# Tuning a minibinder against a Meloidogyne enterolobii glucuronosyltransferase

A lone histidine sits in a loop at this site, amid strands and phenylalanine-rich helices. It belongs to a glucuronosyltransferase from the root-knot nematode Meloidogyne enterolobii, and the sequence here may cover just one domain. All structures and binding effects below came from computation, not experiment.

Target: MSRLQVSYASSFSSPSVPVKYLSEKNENKYFLEKAKVKLFVTHGGQNSFNEILKAGVPMIVIPFFGDQLFNATIAEYLGIGLSIKPGDFIEKFQEAFNKIMDKRLLIRPSSYQKNAQEIAKTIKKLIEDKLTFSLTLLKRL

Starting binder: EDFKDKPKALVIEFEDGDEEEEIDEMSSKDYKKIAMMALRVALLQNKKHKNPKVRKIPKKLLKQLDKMDEEEEEEE

The two are predicted to dock like this:
């Protein structure tokens, strides 16, 4: 049996459940590849959204505008996440968390987990097939 | 305030230890604390956006979050 852990690394007063952050400067690849991560919560900005897709982990999106709204729609359509408006987030987080994670099934993959893994596998294959060469050049802009 | 790096997401992960099912007893208070932290991270991610309408929305929510943090601190 495993327990869910969310770690908090700052001086901010933390809850009883640890929370961690994914940042641009962290060893993102190492952190993501250690694969104990079960859920991301993000605003859905394009960079964060892409990194979470590659990680193969479900997400809860808090979209405010523009591409965040679009990415939130994509996450729900693909069955890899749920979106909650910022103004509703605190009230609705518990229900969304339980839908994605199902506390009785934290040991076994949910449909959200399976879907997210399939999307990540597809992305990895596209990258390996050199289709991403032009996308890599675009990232340098 | 300790977010020198630009956080992209809040992360929830399993611990390495095989501790059985303690987290499925998370209280409503625990969920609320996690949600407040996640919302604060999302607001900070938007704080640098060029569109002023986006910046205005996060400001209101940050104020609301600060009030809720004060209330939770007294229930320790």
């Amino acid at each position: 049996m495993s327990r869910l852990q969310v770690s908090y690394a700052s001086s901010f007063s933390s809850p009883s459940v640890p929370v961690k952050y994914l940042s641009e400067k962290n060893e993102n690849k190492y952190f993501l590849e250690k694969a104990k991560v079960k859920l991301f919560v993000t605003h859905g900005g394009q960079n964060s959204f892409n990194e979470i897709l590659k990680a193969g982990v479900p997400m809860i999106v808090i979209p405010f505008f523009g591409d965040q709204l679009f990415n939130a729609t994509i996450a729900e359509y693909l069955g890899i996440g749920l979106s909650i408006k910022p103004g509703d987030f605190i009230e609705k987080f518990q229900e969304a968390f339980n839908k994605i994670m199902d506390k009785r099934l934290l040991i076994r993959p949910s449909s959200y987990q399976k879907n997210a893994q399939e999307i990540a596998k597809t992305i990895k294959k596209l990258i390996e097939d050199k289709l991403t060469f032009s996308l890599t050049l675009l990232k340098r802009l | 305030e300790d977010f020198k790096d630009k956080p992209k997401a809040l992360v929830i992960e399993f611990e390495d230890g095989d501790e059985e099912e303690e987290i499925d007893e998370m209280s409503s208070k625990d969920y609320k604390k996690i949600a407040m932290m996640a919302l604060r991270v999302a607001l900070l991610q938007n704080k640098k956006h060029k569109n002023p309408k986006v910046r205005k929305i996060p400001k209101k929510l940050l104020k609301q979050l600060d009030k809720m943090d004060e209330e939770e601190e007294e229930e320790e």

The 76-residue starting design, the first lead, laid its strand along the target's strands and its second helix across the target's helices and loops. Substitutions always refer to the binder.

## 1. E13M, F14I, A35Q and M36Y

With E13M, F14I, A35Q and M36Y, the model judged binding far less likely and found no reliable pose. On the binder's strand, E13 had formed a salt bridge with target K20, and F14 had touched target L4 and K38. In the second helix, A35 had nestled against target F89, I90 and F93, with M36 also on I90. Losing the charge or crowding that hydrophobic patch could have hurt, but the effects were inseparable.

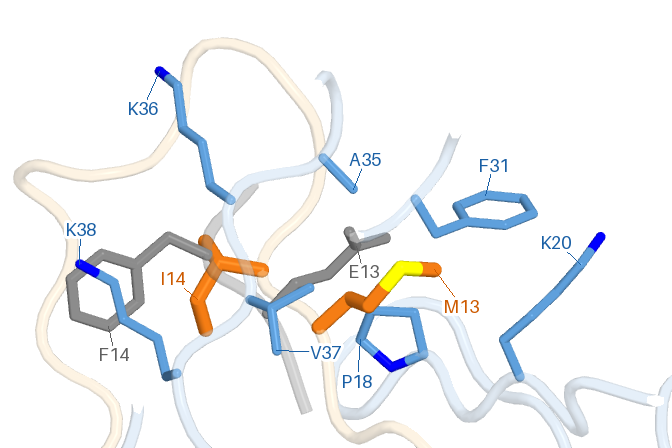
E13M and F14I near target K20, K36, V37 and K38, with old side chains gray, new ones orange and target residues blue. Only one of the repeated predictions is pictured each time, with dashes for its possible hydrogen bonds; the discussion ignores those that don't recur across predictions.

## 2. A42V

A42V left the predicted chance of binding about the same. Valine kept this helix position's contacts with target H43, I62 and F64 and added T42. The pose shifted and some packing elsewhere disappeared, perhaps offsetting the gain. The starting design stayed in front.

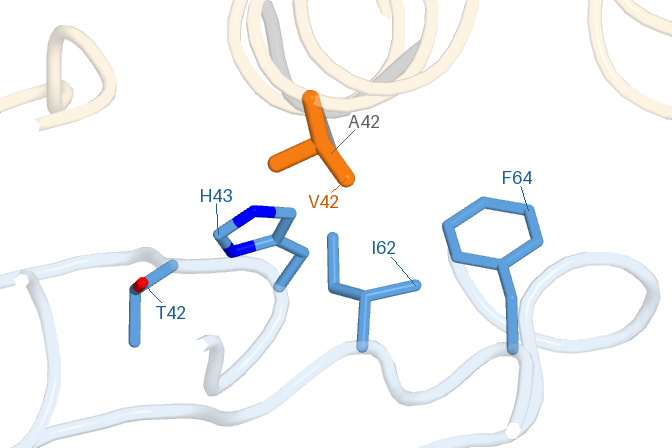
A42V beside target T42, H43, I62 and F64.

## 3. F14Y

F14Y was about as likely to bind as the current lead, by the model, and was not kept. Tyrosine preserved the backbone hydrogen bond to target K36 and the packing on L4 and K38, while trading L106 for M101. The extra hydroxyl appeared tolerable.

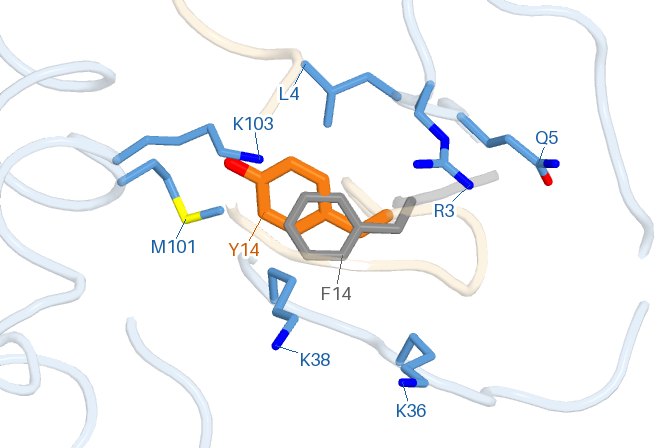
F14Y among target L4, K36, K38 and M101.

## 4. D18N

The model saw essentially no difference with D18N, so the lead stood. In the binder's first helix, aspartate had only grazed target S2, and asparagine found no lasting partner. That charge seemed to matter little.

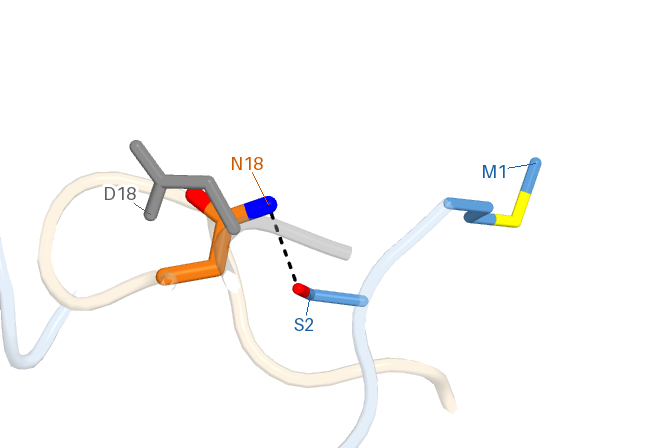
D18N near target M1 and S2.

## 5. K6A, V11P and L39W

Combining K6A, V11P and L39W made predicted binding far less likely, with no dependable pose. Binder K6 had lacked a steady contact, but V11 had shared a backbone hydrogen bond with target K20. Proline has no amide hydrogen and fits strands poorly. Tryptophan might also have been too bulky where binder L39 had met target I62, P86, F89 and I90.

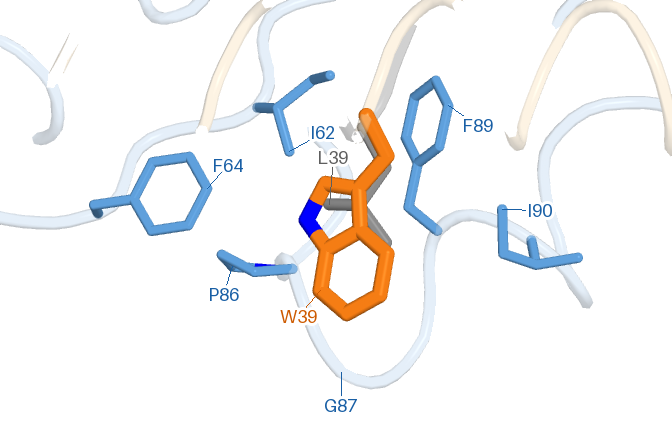
L39W beside target I62, P86, F89 and I90.

## 6. I57E

I57E was more likely to bind, by the model, and became the current lead. Neither side chain at this loop position touched the target steadily, so direct contacts did not explain the result. Elsewhere, binder I23 gained packing on target F97 and M101, and binder V11 on target Y30, while binder K8 lost a hydrogen bond to target S48.

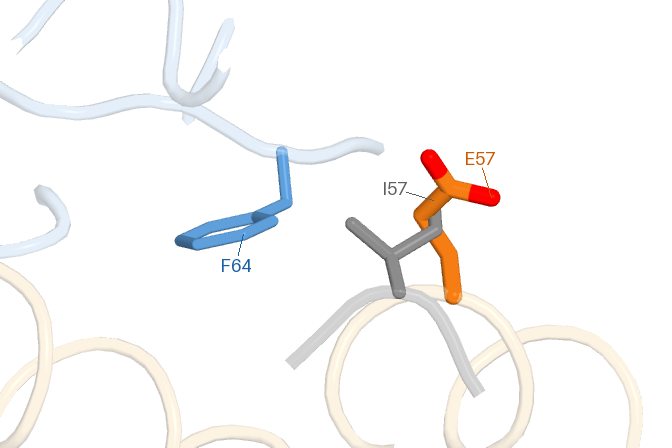
I57E with target F64 nearby.

## 7. D2E, L10F, I12V and Y31G

The variant carrying D2E, L10F, I12V and Y31G was far less likely to bind in the model, which could not place it reliably. Binder D2 had been free of steady contacts, whereas L10 and I12 had paired with the target's strand through their backbones. Binder Y31 had covered target F93, Q94 and F97 and hydrogen-bonded to N98. Glycine removes that ring and tends to weaken helices, making it a plausible but unproven cause.

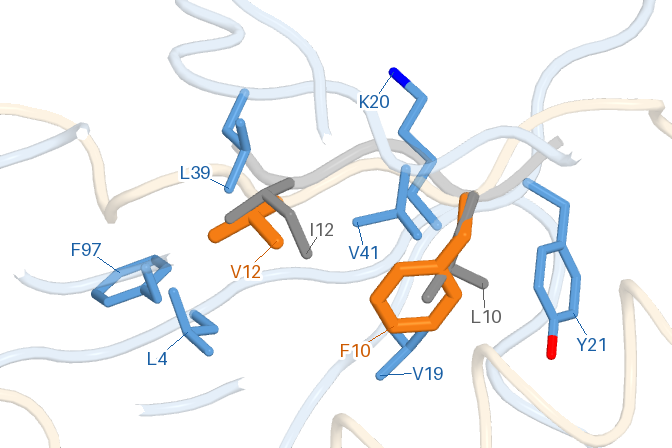
I12V and L10F near target V19, Y21, L39, V41 and F97.

## 8. M36F

M36F lowered the modelled likelihood of binding and was dropped. Both side chains rested on target I90, so the ring gained no new partner, and binder E13 lost its contact with target V37. Flexible methionine may have suited this spot better than a rigid aromatic.

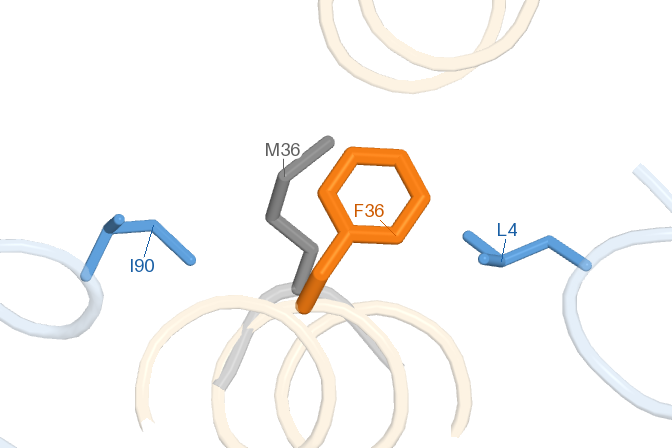
M36F with target L4 and I90.

## 9. I12M, D16K and A42G

Binding looked far less likely to the model after I12M, D16K and A42G, and no trustworthy pose emerged. Binder I12 had packed against target L39 and F97, and binder A42 against target H43, I62 and F64. D16K reversed a loop charge that had paired with target K36. Repulsion there, a poorer strand former and a loosened helix could each have contributed.

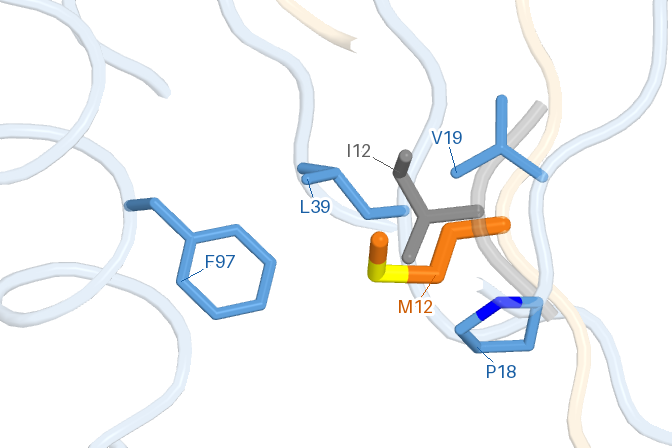
I12M near target P18, V19, L39 and F97.

## 10. V11A, F14I, E22V and Q45A

Together, V11A, F14I, E22V and Q45A were predicted to make binding more likely, and all entered the current lead. The pose shifted. Binder A11 still touched target V37 and F40, but its backbone paired with S7 instead of K20. Binder I14 packed on target L4 and K38, and binder A45 kept the contact with target H43.

In the first helix, E22 had only brushed target P18, whereas V22 packed on target R3 and L4. The binder seemed to have recruited the target's N-terminal stretch, though no single substitution could take the credit. F14I had also appeared in variant 1, so it was not harmful in every setting.

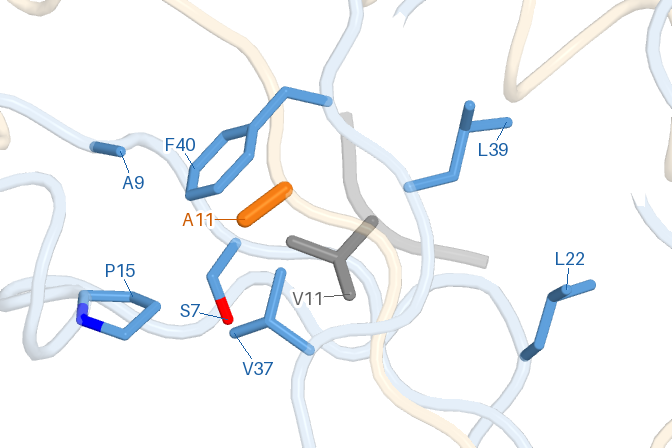
V11A among target S7, A9, V37 and F40.

## 11. A38G

A38G barely moved the predicted likelihood of binding and was not retained. Alanine in the second helix had packed on target V41 and F89, which glycine only skimmed. New packing between binder L10 and target V41 may have compensated.

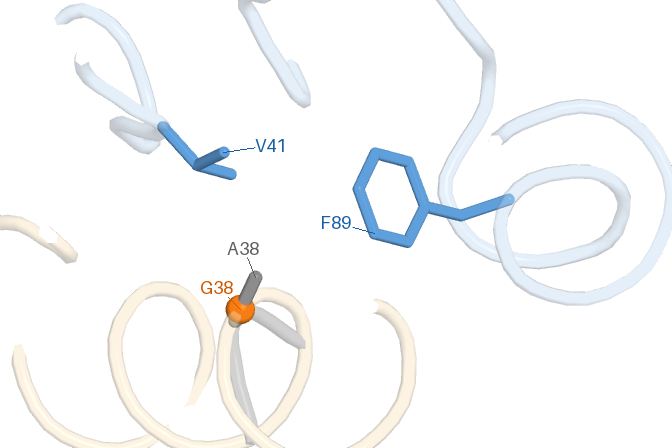
A38G facing target V41 and F89.

## 12. K33S, L39Y and N51H

By the model, K33S, L39Y and N51H gave a variant more likely to bind, which took over as the current lead. Binder Y39 kept leucine's contacts with target F89 and I90 and exchanged I62 for P86. Aromatic rings often pack well against proline, a possible reason for the gain. Binder S33 only grazed target L22, and position 51 stayed without a steady partner, but indirect effects could not be excluded.

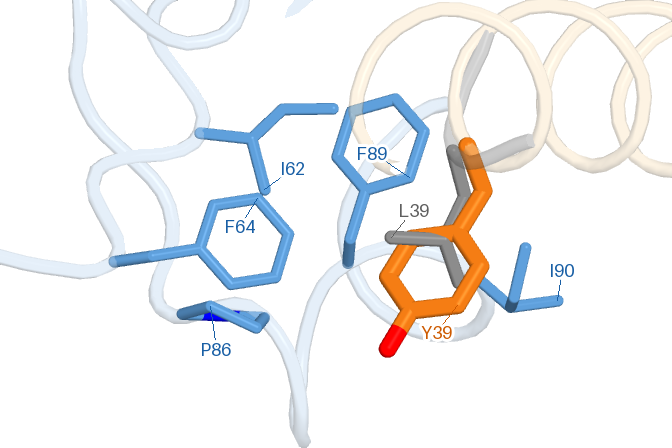
L39Y beside target I62, P86, F89 and I90.

## 13. K4A

With K4A, modelled binding was about as likely as before, and the lead was unchanged. Neither residue in this binder loop engaged the target steadily. A new contact between binder N46 and target F65 brought no evident benefit.

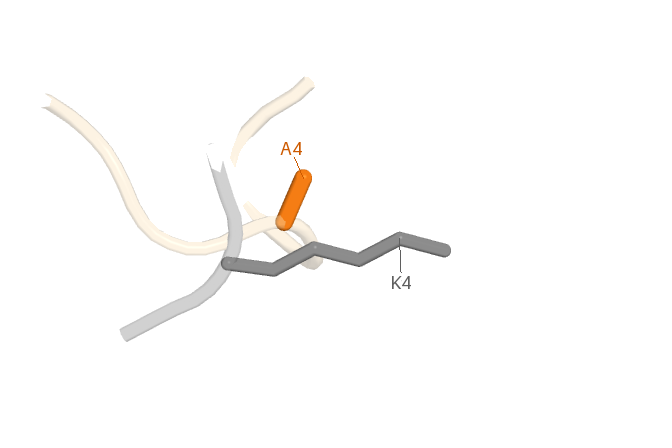
K4A, with no target residue close enough to draw.

## 14. L61I

L61I made no real difference to the predicted chance of binding and was set aside. This third-helix position had touched target P86 in the starting design, but by now neither leucine nor isoleucine held a contact, which probably explained the indifference.

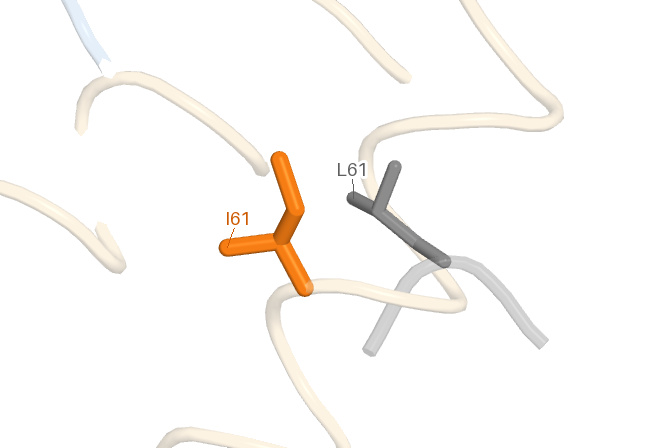
L61I, with the old binder laid onto the new pose and no target residue close enough to draw.

## 15. P7A, E13Q, E15D and G17E

The set P7A, E13Q, E15D and G17E came out far less likely to bind in the model. Binder E13 had hydrogen-bonded to target Q5 and S7, while binder P7 and E15 had touched target Y8 and K34, respectively. The pose shifted, and none of the new residues held a steady contact. Strand pairing seemed disrupted, possibly also because the adjoining loop lost its flexible glycine.

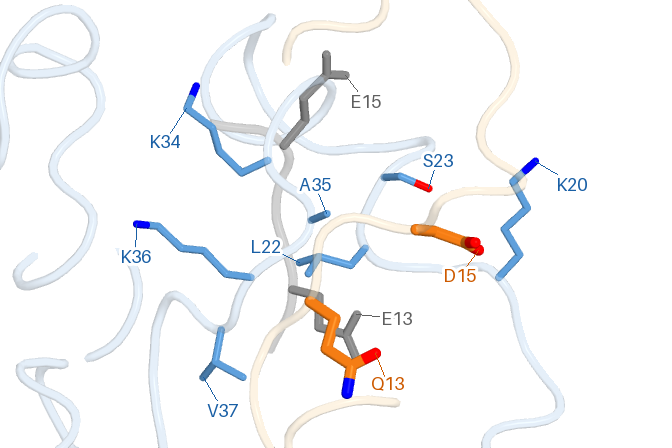
E13Q and E15D near target K34, A35, K36 and V37.

## 16. E13I, I14Y, E15D and E25Q

The model rated E13I, I14Y, E15D and E25Q as less likely to bind than the current lead. Binder I13 kept backbone pairing with target Q5 but had no polar side chain for Q5 or S7. Binder Y14 reached target F97 and M101 yet lost the backbone bond to K36, and Q25 gave up a salt bridge with target R3. Those losses may have outweighed the new hydrogen bonds from binder D15 to target R3 and Q5.

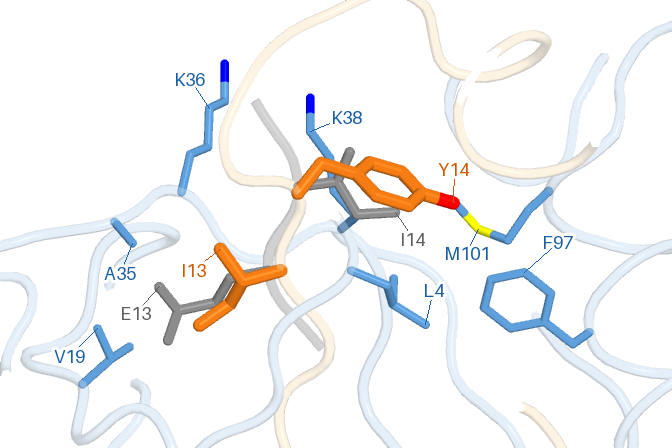
E13I and I14Y near target L4, A35, K36, K38, F97 and M101.

## 17. A11R

A11R was neither clearly more nor less likely to bind, by the model, and was not adopted. Arginine preserved backbone pairing with target S7 and packing on V37 and F40, and added A9, while binder E13 lost a hydrogen bond to target S7. The backbone here seemed to matter more than side-chain size.

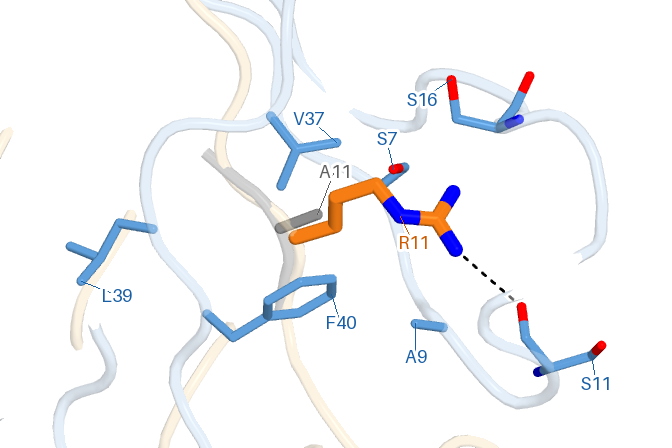
A11R among target S7, A9, V37 and F40.

## What this target wants from a binder

Variant 12 was the best overall, predicted to be far more likely to bind than the start, with a confidently modelled interface. It carried V11A, F14I, E22V, K33S, L39Y, Q45A, N51H and I57E.

Final binder: EDFKDKPKALAIEIEDGDEEEVIDEMSSKDYKSIAMMAYRVALLANKKHKHPKVRKEPKKLLKQLDKMDEEEEEEE

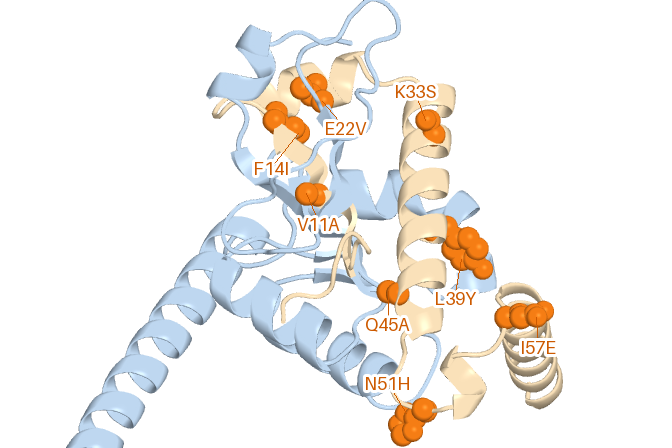
The final complex, with the target pale blue, the binder pale orange and side chains that differ from the start as orange spheres.

The predictions favored a binder strand, positions 8 to 14, paired between the target's Q5 to A9 and K36 to V41 stretches. It carried hydrophobic residues at 10, 12 and 14, alanine or arginine at 11, and glutamate at 13. Every variant replacing that glutamate fared worse, though always alongside other changes.

The favored design also matched the target's basic residues with acids: binder D16 and E19 at target K38, E21 and E25 at target R3, and E20 and D24 at target R104. Binder V22 and I23 added hydrophobic packing on target L4 and M101.

On the second helix, the predictions favored tyrosines at 31 and 39 over the target's hydrophobic helical face, and small residues at 35, 38 and 42, the last beside target H43 and F64. They argued against phenylalanine at 36. Proline in the strand, glycine at 31 and lysine at 16 also looked worth avoiding, although each appeared only in combination.